The target is a DUF3074 domain-containing protein from Coniochaeta.

Target sequence: MSPKASPERDEIASIQHWSVYGQKGEPSARRIEPEEWEVKSFKRPASTKWKGSVPADQVLQLLNGFCPTVMEEKWFVYSDGPDAAGNAAIHMHRSWCGEKMVELRIKVPLEDGELANADARIKEIVWESDPTRWRWASEEFAKATAIEVCDWVMDVKLGISK

Starting minibinder sequence: MDEEAYERIREALRELARENNREAYRKFNRLVVGLDREEAEAMAEQYAEEGDEEAASVLRFALL

A model of the two together, with the target as the first chain:
Amino acid sequence: MSPKASPERDEIASIQHWSVYGQKGEPSARRIEPEEWEVKSFKRPASTKWKGSVPADQVLQLLNGFCPTVMEEKWFVYSDGPDAAGNAAIHMHRSWCGEKMVELRIKVPLEDGELANADARIKEIVWESDPTRWRWASEEFAKATAIEVCDWVMDVKLGISK
Amino acid sequence: MDEEAYERIREALRELARENNREAYRKFNRLVVGLDREEAEAMAEQYAEEGDEEAASVLRFALL
């Protein structure tokens, strides 16, 4: 931990974190449907391959997504799939204006059309690159955002390797 | 934006301030999904200029 952190700096960092991620969420007990919120599509999508994992016991939580219940909850998340090949997409939106920020493309292991008890794999990240939608958009910030939304909002701990 | 939309958004912001729940939040979301950030910031400034601190405050909070 940096010895130069001060109470004022810590307070600013906490406000910035809360501003972006909002109130800490809990895993949804049900699959959130896209029709539960009004959302926008990407204005200018950018993408890159991204290797990572979703722990087996957290795949359902990720597919379930998250729907806000109070204004301090700042994210809306829903998923498509998995299809027969196990391809799924996780769509992450800011909740108040519905702006799409990140989409994770993952491979979910299936046995006889059902979730297998195995880790899912992250294949690709897509993010909003238009600065009118996301001022500091970058691959680095998109990945950091995906990690923190999964963790803070949905209690899903992505396994990201170097 | 027309005057009716502007006033409906004000009322949704006031409702959200008083009844912080999913229904009020989703109602607000439906009204503002068509706005970009610059439009929303300008709207918050205008509410404040008119003396509507409740609407201005909630909208600025949403924009943080």

Every structure and binding outcome here comes from prediction, and none has been measured.

The first candidate carries Tyr25Ala and Phe61Asn. In the starting design, our first incumbent, Tyr25 nestles among the target's Trp37, Pro68, Val70, Met71, Ser95 and Trp96, while Phe61 meets its Trp18, Met71 and Glu72. Swap in this pair and the design ends up a weaker predicted binder. Alanine reaches only target Trp96 and asparagine just grazes target Lys74, so lost aromatic packing is the likely cost.

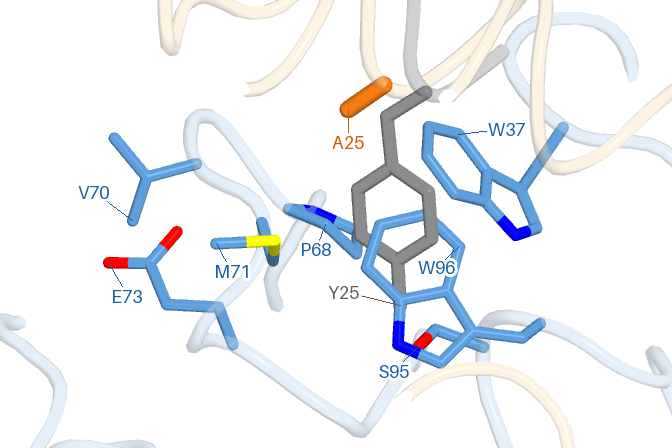
Tyr25Ala, with the old side chain gray, the new one orange and target residues including Trp37, Met71 and Trp96 blue. Throughout, dashed lines are the polar contacts of just the one model drawn; some don't hold up in repeat predictions, and the text doesn't count them.

Next come Asn21Tyr, Asn29Ala, Val33Met and Leu64Gln. Binder Asn29 hydrogen-bonds to the target backbone at Glu38 and Ser95, Val33 lies along target residues 38 to 40, and the other two make only glancing contact. Predicted binding strength for this candidate seems far lower than for the incumbent. No reliable pose emerges to explain why, although alanine cannot make asparagine's side-chain hydrogen bonds.

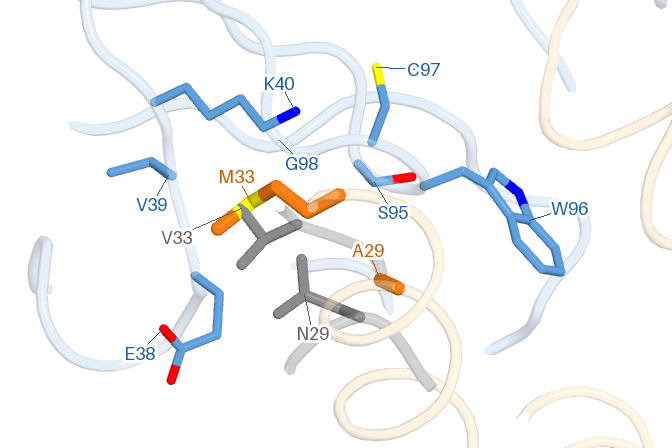
Val33Met and Asn29Ala beside target Glu38, Val39, Lys40 and Ser95.

Tyr25Phe removes the hydroxyl that bonds to target Ser95 and the Glu73 backbone, and Leu64Glu replaces a terminal residue that scarcely reaches the target. Introduced into the binder, they give an improved predicted affinity, and this candidate becomes the incumbent. Phe25 keeps the ring's packing, while Glu64 meets target Ser19 and forms a salt bridge with target Lys74. That charge pair may help, but neither substitution is tested alone.

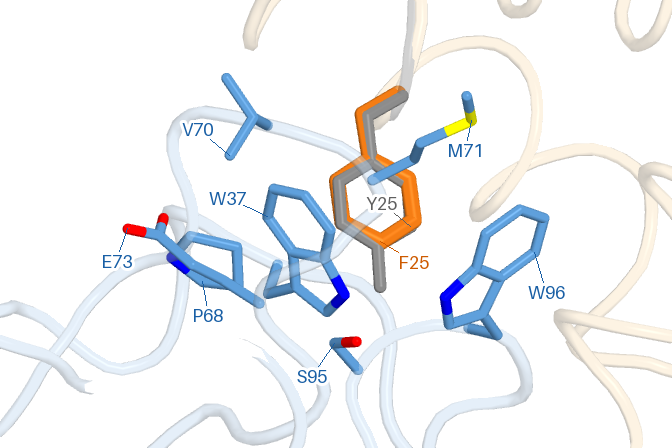
Tyr25Phe among target Trp37, Met71, Glu73, Ser95 and Trp96.

Ala62Leu enlarges a residue in the binder's fourth helix that rests against target Trp96. Swap it in and the design ends up a stronger binder in the prediction, so the leucine is carried forward. Leu62 still contacts Trp96 and adds a hydrogen bond to it through its own backbone, while binder Glu64 gains a backbone bond to target Ser19. Here one substitution earns the credit, probably because leucine covers the tryptophan more fully than a methyl group can.

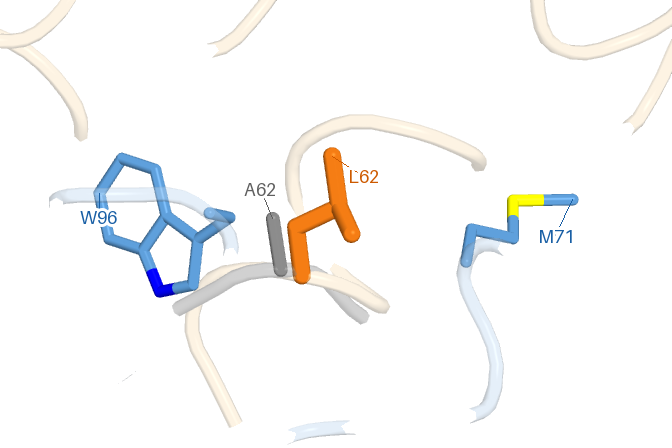
Ala62Leu with target Met71 and Trp96.

Phe25Met changes the ring between target Trp37, Met71 and Trp96, and Leu35Asp changes a loop residue whose backbone bonds to target Lys40. Computed binding for the pair seems much weaker than for the incumbent. Met25 loses the target's Pro68, Ser95 and Trp96. Asp35 forms salt bridges with target Lys40 and Arg133, but gives up the backbone bond and approaches the target's like-charged Glu99. The new charge pairs apparently cannot repay these losses.

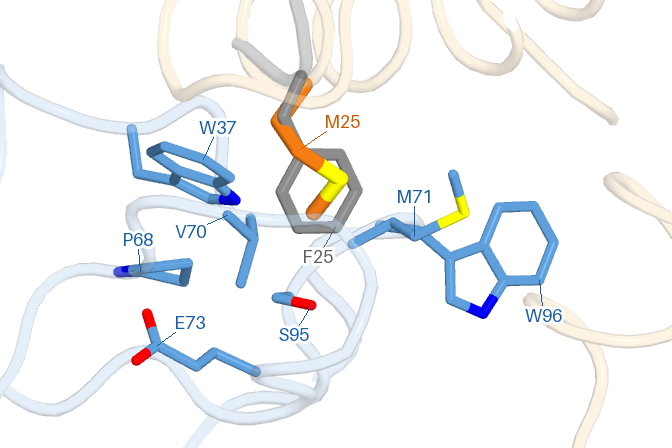
Phe25Met amid target Trp37, Pro68, Met71 and Trp96.

Now consider Asn29Lys, Asp36Glu, Arg37Ile and Phe61Leu. Binder Asn29 bonds to the target backbone at Glu38, Ser95 and Trp96, Phe61 touches target Trp18, Met71, Glu72 and Lys74, and the other two have no lasting contact. Together they give a modelled affinity that is severely compromised. Ile37 reaches target Trp96, but Lys29 keeps only its bond to Glu38, and Leu61 retains only Met71. The losses at binder positions 29 and 61 are the likeliest causes.

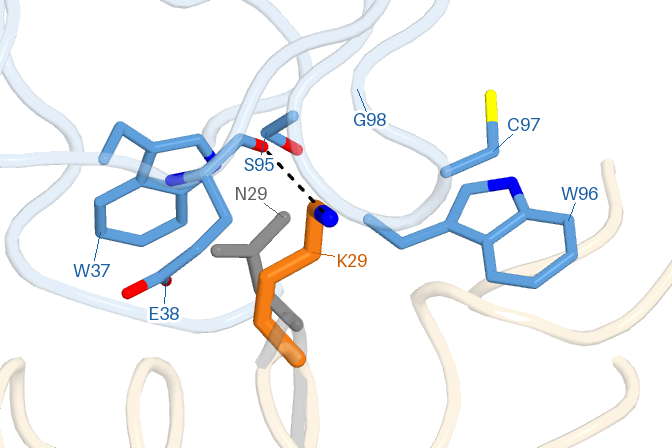
Asn29Lys near target Glu38, Ser95, Trp96 and Cys97.

Another candidate combines Leu16Tyr, Phe25Met, Arg26Trp and Glu64Gln. In the incumbent, Leu16 touches target Met71, Phe25 fills its hydrophobic pocket, Arg26 bonds to the target backbone at Glu35 and Glu36, and Glu64 bonds to target Ser19. Make these swaps and the design is expected to bind far more weakly. It cannot be placed on the target with confidence, so the cause is unclear, though Phe25Met has now featured in two large setbacks.

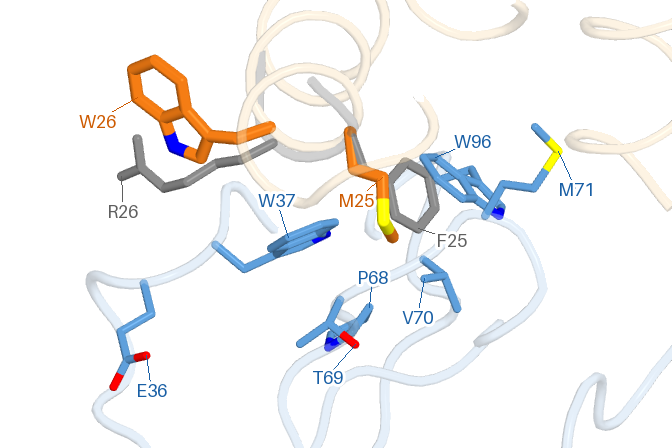
Phe25Met and Arg26Trp with target Glu36, Trp37, Met71 and Trp96.

Arg22Val, Arg26Lys, Asp36Glu and Leu63Met follow. Binder Arg22 touches target Cys67 and Thr69 but sits near the target's positive Arg30. Binder Arg26 lies against target Glu36 and Trp37, Asp36 has no steady partner, and Leu63 touches target Trp96. Predicted binding strength seems higher than for the incumbent, and all four are kept.

Val22 preserves a backbone-to-backbone bond with target Thr69 without bringing a charge near Arg30. Lys26 keeps only target Trp37, and Met63 stays on Trp96. The binder's Glu36 and Arg37 now form salt bridges with target Arg133 and Glu99, respectively, although each also has a like charge nearby. Relieved repulsion at position 22 and the new charge pairs could both contribute.

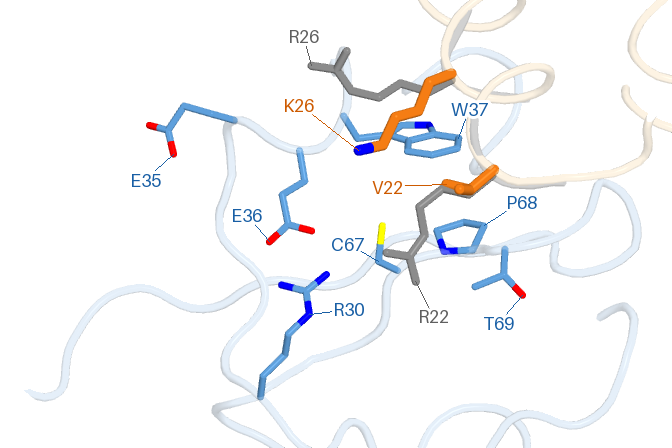
Arg22Val and Arg26Lys beside target Arg30, Glu36, Trp37 and Thr69.

The next set is Phe28Tyr, Phe61Asn, Leu62Lys and Glu64Ile. Binder Phe28 and Leu62 both touch target Trp96, Phe61 and Leu62 share target Met71, and Glu64 meets target Ser19 and Arg94. Introduced together, they leave the computed affinity sharply reduced. The binder shifts, and although Tyr28 and Lys62 still reach Trp96, positions 61 and 62 let go of Met71 and Ile64 hardly makes contact. Polar side chains probably suit this hydrophobic patch poorly.

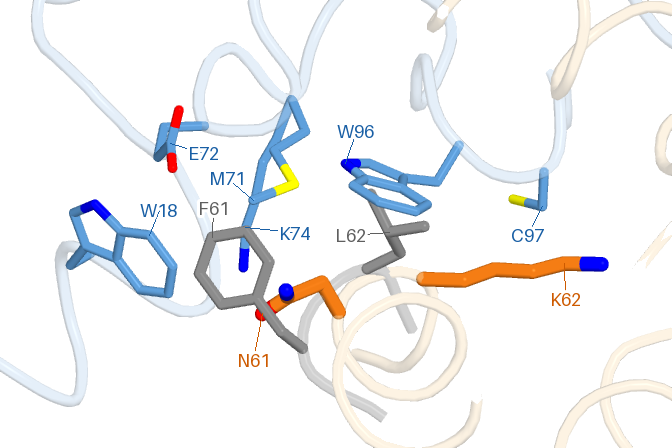
Leu62Lys and Phe61Asn with target Trp18, Met71, Lys74 and Trp96.

Arg30Ile alters a binder residue resting on target Glu38, while Leu62Ile reshapes one that touches target Met71 and Trp96 and bonds through its backbone to Arg94 and Trp96. Swap in both isoleucines and the design ends up a weaker predicted binder. Each keeps its packing partners, but position 62 loses those backbone bonds. Isoleucine branches closer to the main chain, which may disturb the fit of this helix end.

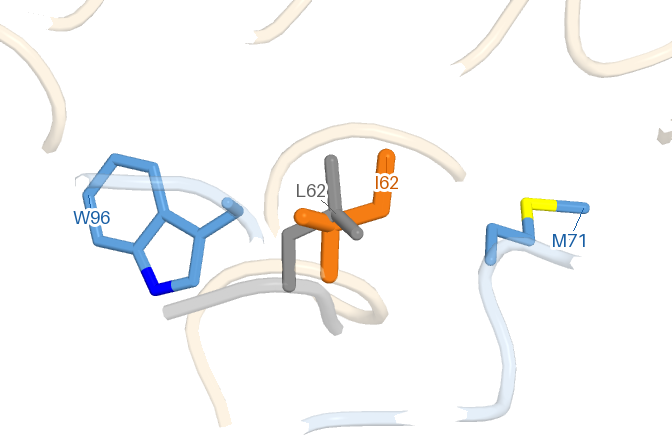
Leu62Ile next to target Met71 and Trp96.

Leu16Tyr and Val33Tyr put rings where the binder has aliphatic contacts, the first with target Met71 and the second with target Glu38, Val39 and Lys40. Modelled binding strength falls far below the incumbent's. Crowding is a plausible reason, but without a trustworthy pose there are no contacts to confirm it.

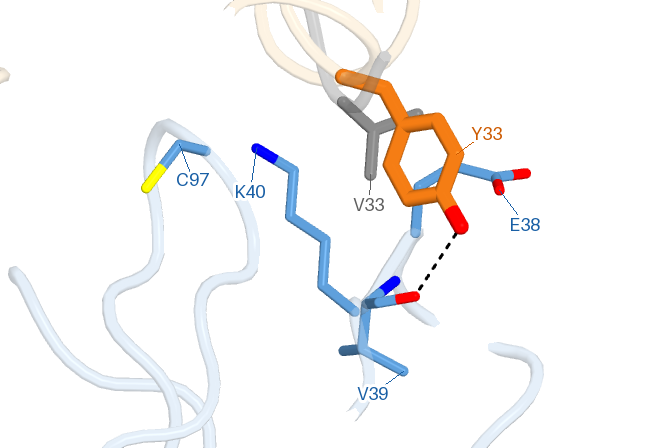
Val33Tyr by target Glu38, Val39, Lys40 and Cys97.

Asn20Tyr comes paired with Lys26Phe. In a binder loop, Asn20 touches target Val70 and Met71 and hydrogen-bonds to Glu72 and the Met71 backbone, while binder Lys26 leans on target Trp37. Once introduced, the pair gives a predicted affinity that is badly compromised. Phe26 spreads over target Glu36, Trp37 and Glu38, and Tyr20 still bonds to Glu72 but loses Met71 entirely. A compact amide may fit that stretch of backbone in a way a bulky ring cannot.

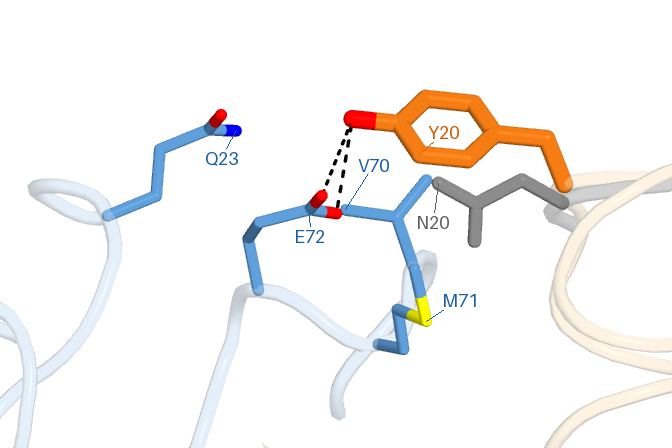
Asn20Tyr alongside target Val70, Met71 and Glu72.

Phe61Tyr and Glu64Tyr alter the binder's tail end, where Phe61 spans target Trp18, Met71, Glu72 and Lys74, and Glu64 meets target Ser19 and Arg94. Swap in the tyrosines and the design is predicted to bind much like the incumbent, which stays in place. Tyr61 loses Trp18 but holds the rest, and Tyr64 reproduces the glutamate's contacts. This suggests that position 61 accepts a similar ring and that position 64 need not be acidic.

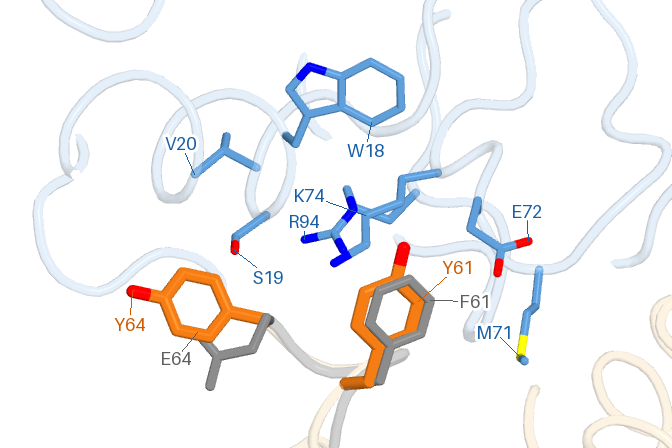
Phe61Tyr and Glu64Tyr with target Trp18, Ser19, Met71, Lys74 and Arg94.

Take next Asn21Lys, Phe25His, Arg37Leu and Glu64Ser. Binder Asn21 brushes target Thr69, Phe25 occupies its pocket, Arg37 pairs with target Glu99, and Glu64 touches target Ser19. Computed binding strength seems lower than for the incumbent. His25 bonds to the target's Val70 backbone but loses Pro68, Ser95 and Trp96, and Leu37 trades its salt bridge for contact with Trp96. Lys21 stays peripheral, while Ser64 bonds to target Ser19 and Lys74. The new bonds seemingly fail to offset a poorly filled pocket and a lost charge pair.

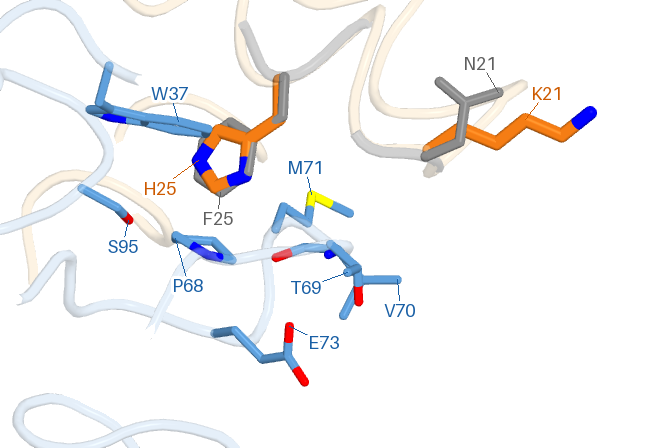
Phe25His and Asn21Lys near target Trp37, Thr69, Val70 and Met71.

Phe25Tyr returns a hydroxyl to the ring beside target Ser95, and Arg30Lys changes a binder residue touching target Glu38. Introduced into the binder, they give a predicted affinity that is essentially conserved, and the incumbent stands. Lys30 keeps its contact, and Tyr25 regains its bonds to target Ser95 and Glu73, while binder Asn29 loses its bond to target Trp96. The ring seems to matter more than the hydroxyl, whose bonds may only repay the cost of leaving water.

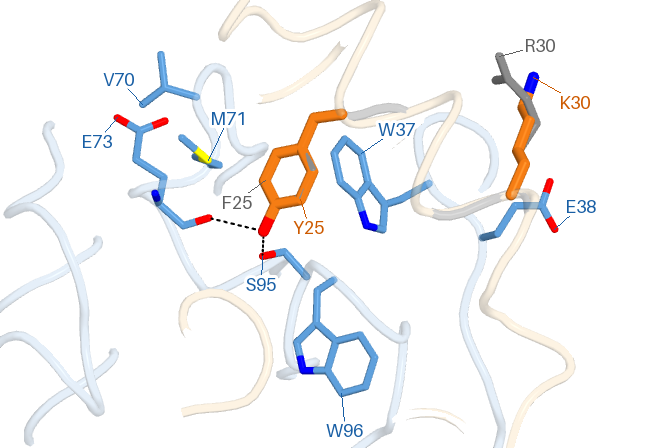
Phe25Tyr and Arg30Lys with target Glu38, Glu73, Ser95 and Trp96.

Arg30His, Val33Leu, Glu36Asn and Met63Asn arrive together. Binder Arg30 and Val33 share target Glu38, binder Glu36 pairs with target Arg133, and Met63 lies against target Trp96. Swap these in and the design ends up a far weaker binder in the prediction. Its placement is too uncertain to assign blame, though every candidate that has enlarged Val33 has met the same fate.

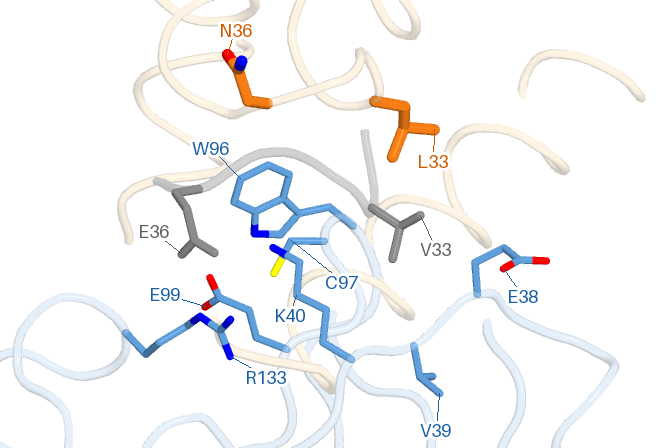
Val33Leu and Glu36Asn, overlaid on the incumbent's pose, with target Glu38, Lys40, Glu99 and Arg133.

Leu16Phe, Lys26Arg, Phe61His and Glu64Asp make up another candidate. Binder Leu16 and Phe61 both contact target Met71, Lys26 touches target Trp37, and Glu64 meets target Ser19 and Arg94. Expected binding strength is much lower than for the incumbent. Phe16 and Arg26 keep their partners and Asp64 bonds to Ser19, but His61 merely skims target Lys74, and binder Leu62 slips off Met71. The smaller, more polar histidine is probably a poor stand-in for phenylalanine.

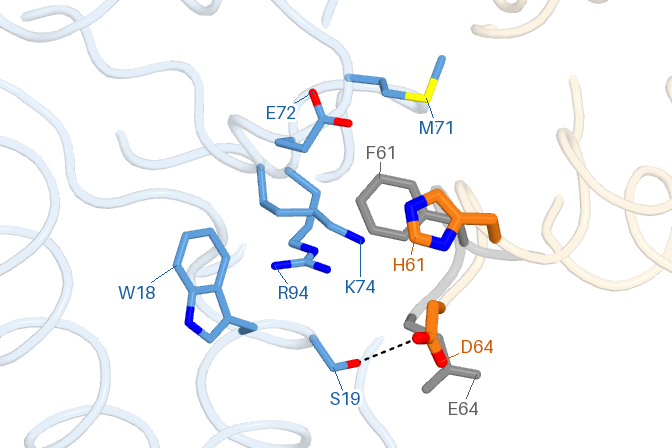
Phe61His and Glu64Asp beside target Ser19, Met71, Lys74 and Arg94.

Leu16Gly removes a side chain touching target Met71, and Leu35Lys changes a residue whose backbone bonds to target Lys40. Built into the binder, they give a modelled affinity that is greatly compromised. Lys35 keeps the bond, but Gly16 makes no lasting contact, binder Asn20 no longer packs against Met71, and Phe25 loses target Trp37 and Pro68. Glycine may loosen the first helix and the contacts around it.

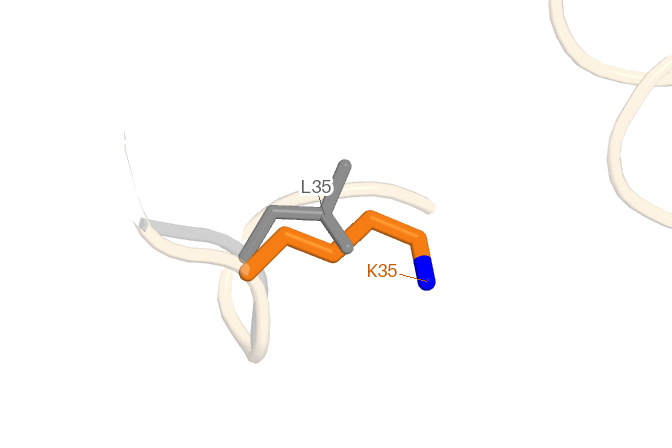
Leu35Lys, with no target residue near enough to be drawn.

The best design overall carries Arg22Val, Tyr25Phe, Arg26Lys, Asp36Glu, Ala62Leu, Leu63Met and Leu64Glu. It is predicted to bind far more strongly than the starting design, with a confidently modelled interface.

Final sequence: MDEEAYERIREALRELARENNVEAFKKFNRLVVGLEREEAEAMAEQYAEEGDEEAASVLRFLME

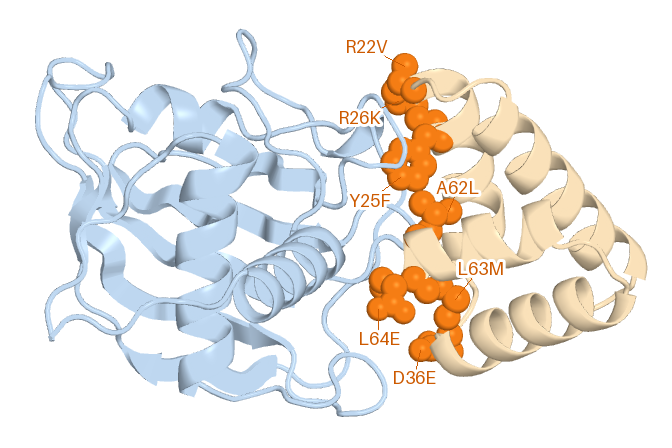
The whole final complex, with the target pale blue, the binder pale orange and side chains that differ from the start as orange spheres.

Against this target, the predictions favor hydrophobic cover for its Trp96 and Met71. On the binder, that means phenylalanine or tyrosine at positions 25 and 61 and leucine at 62, supported by Leu16, Phe28, Val32 and Met63. They also favor compact asparagines at 20 and 29 to hydrogen-bond with the target backbone, and a small valine at 33. At the rim, the preferred design has a neutral residue at 22, near target Arg30, and an acid at 36 and a base at 37 facing target Arg133 and Glu99. Position 64 appears more permissive.

The predictions disfavor candidates that put small, flexible or more polar side chains in place of the rings at 25 and 61, lysine or isoleucine at 62, or glycine at 16, as well as those that replace Asn29 or add bulk at 16, 20 or 33. Only Ala62Leu is tested alone, so the other preferences are inferred from combinations. Across those combinations, extra polar contacts do not appear to make up for lost packing at the center of the interface.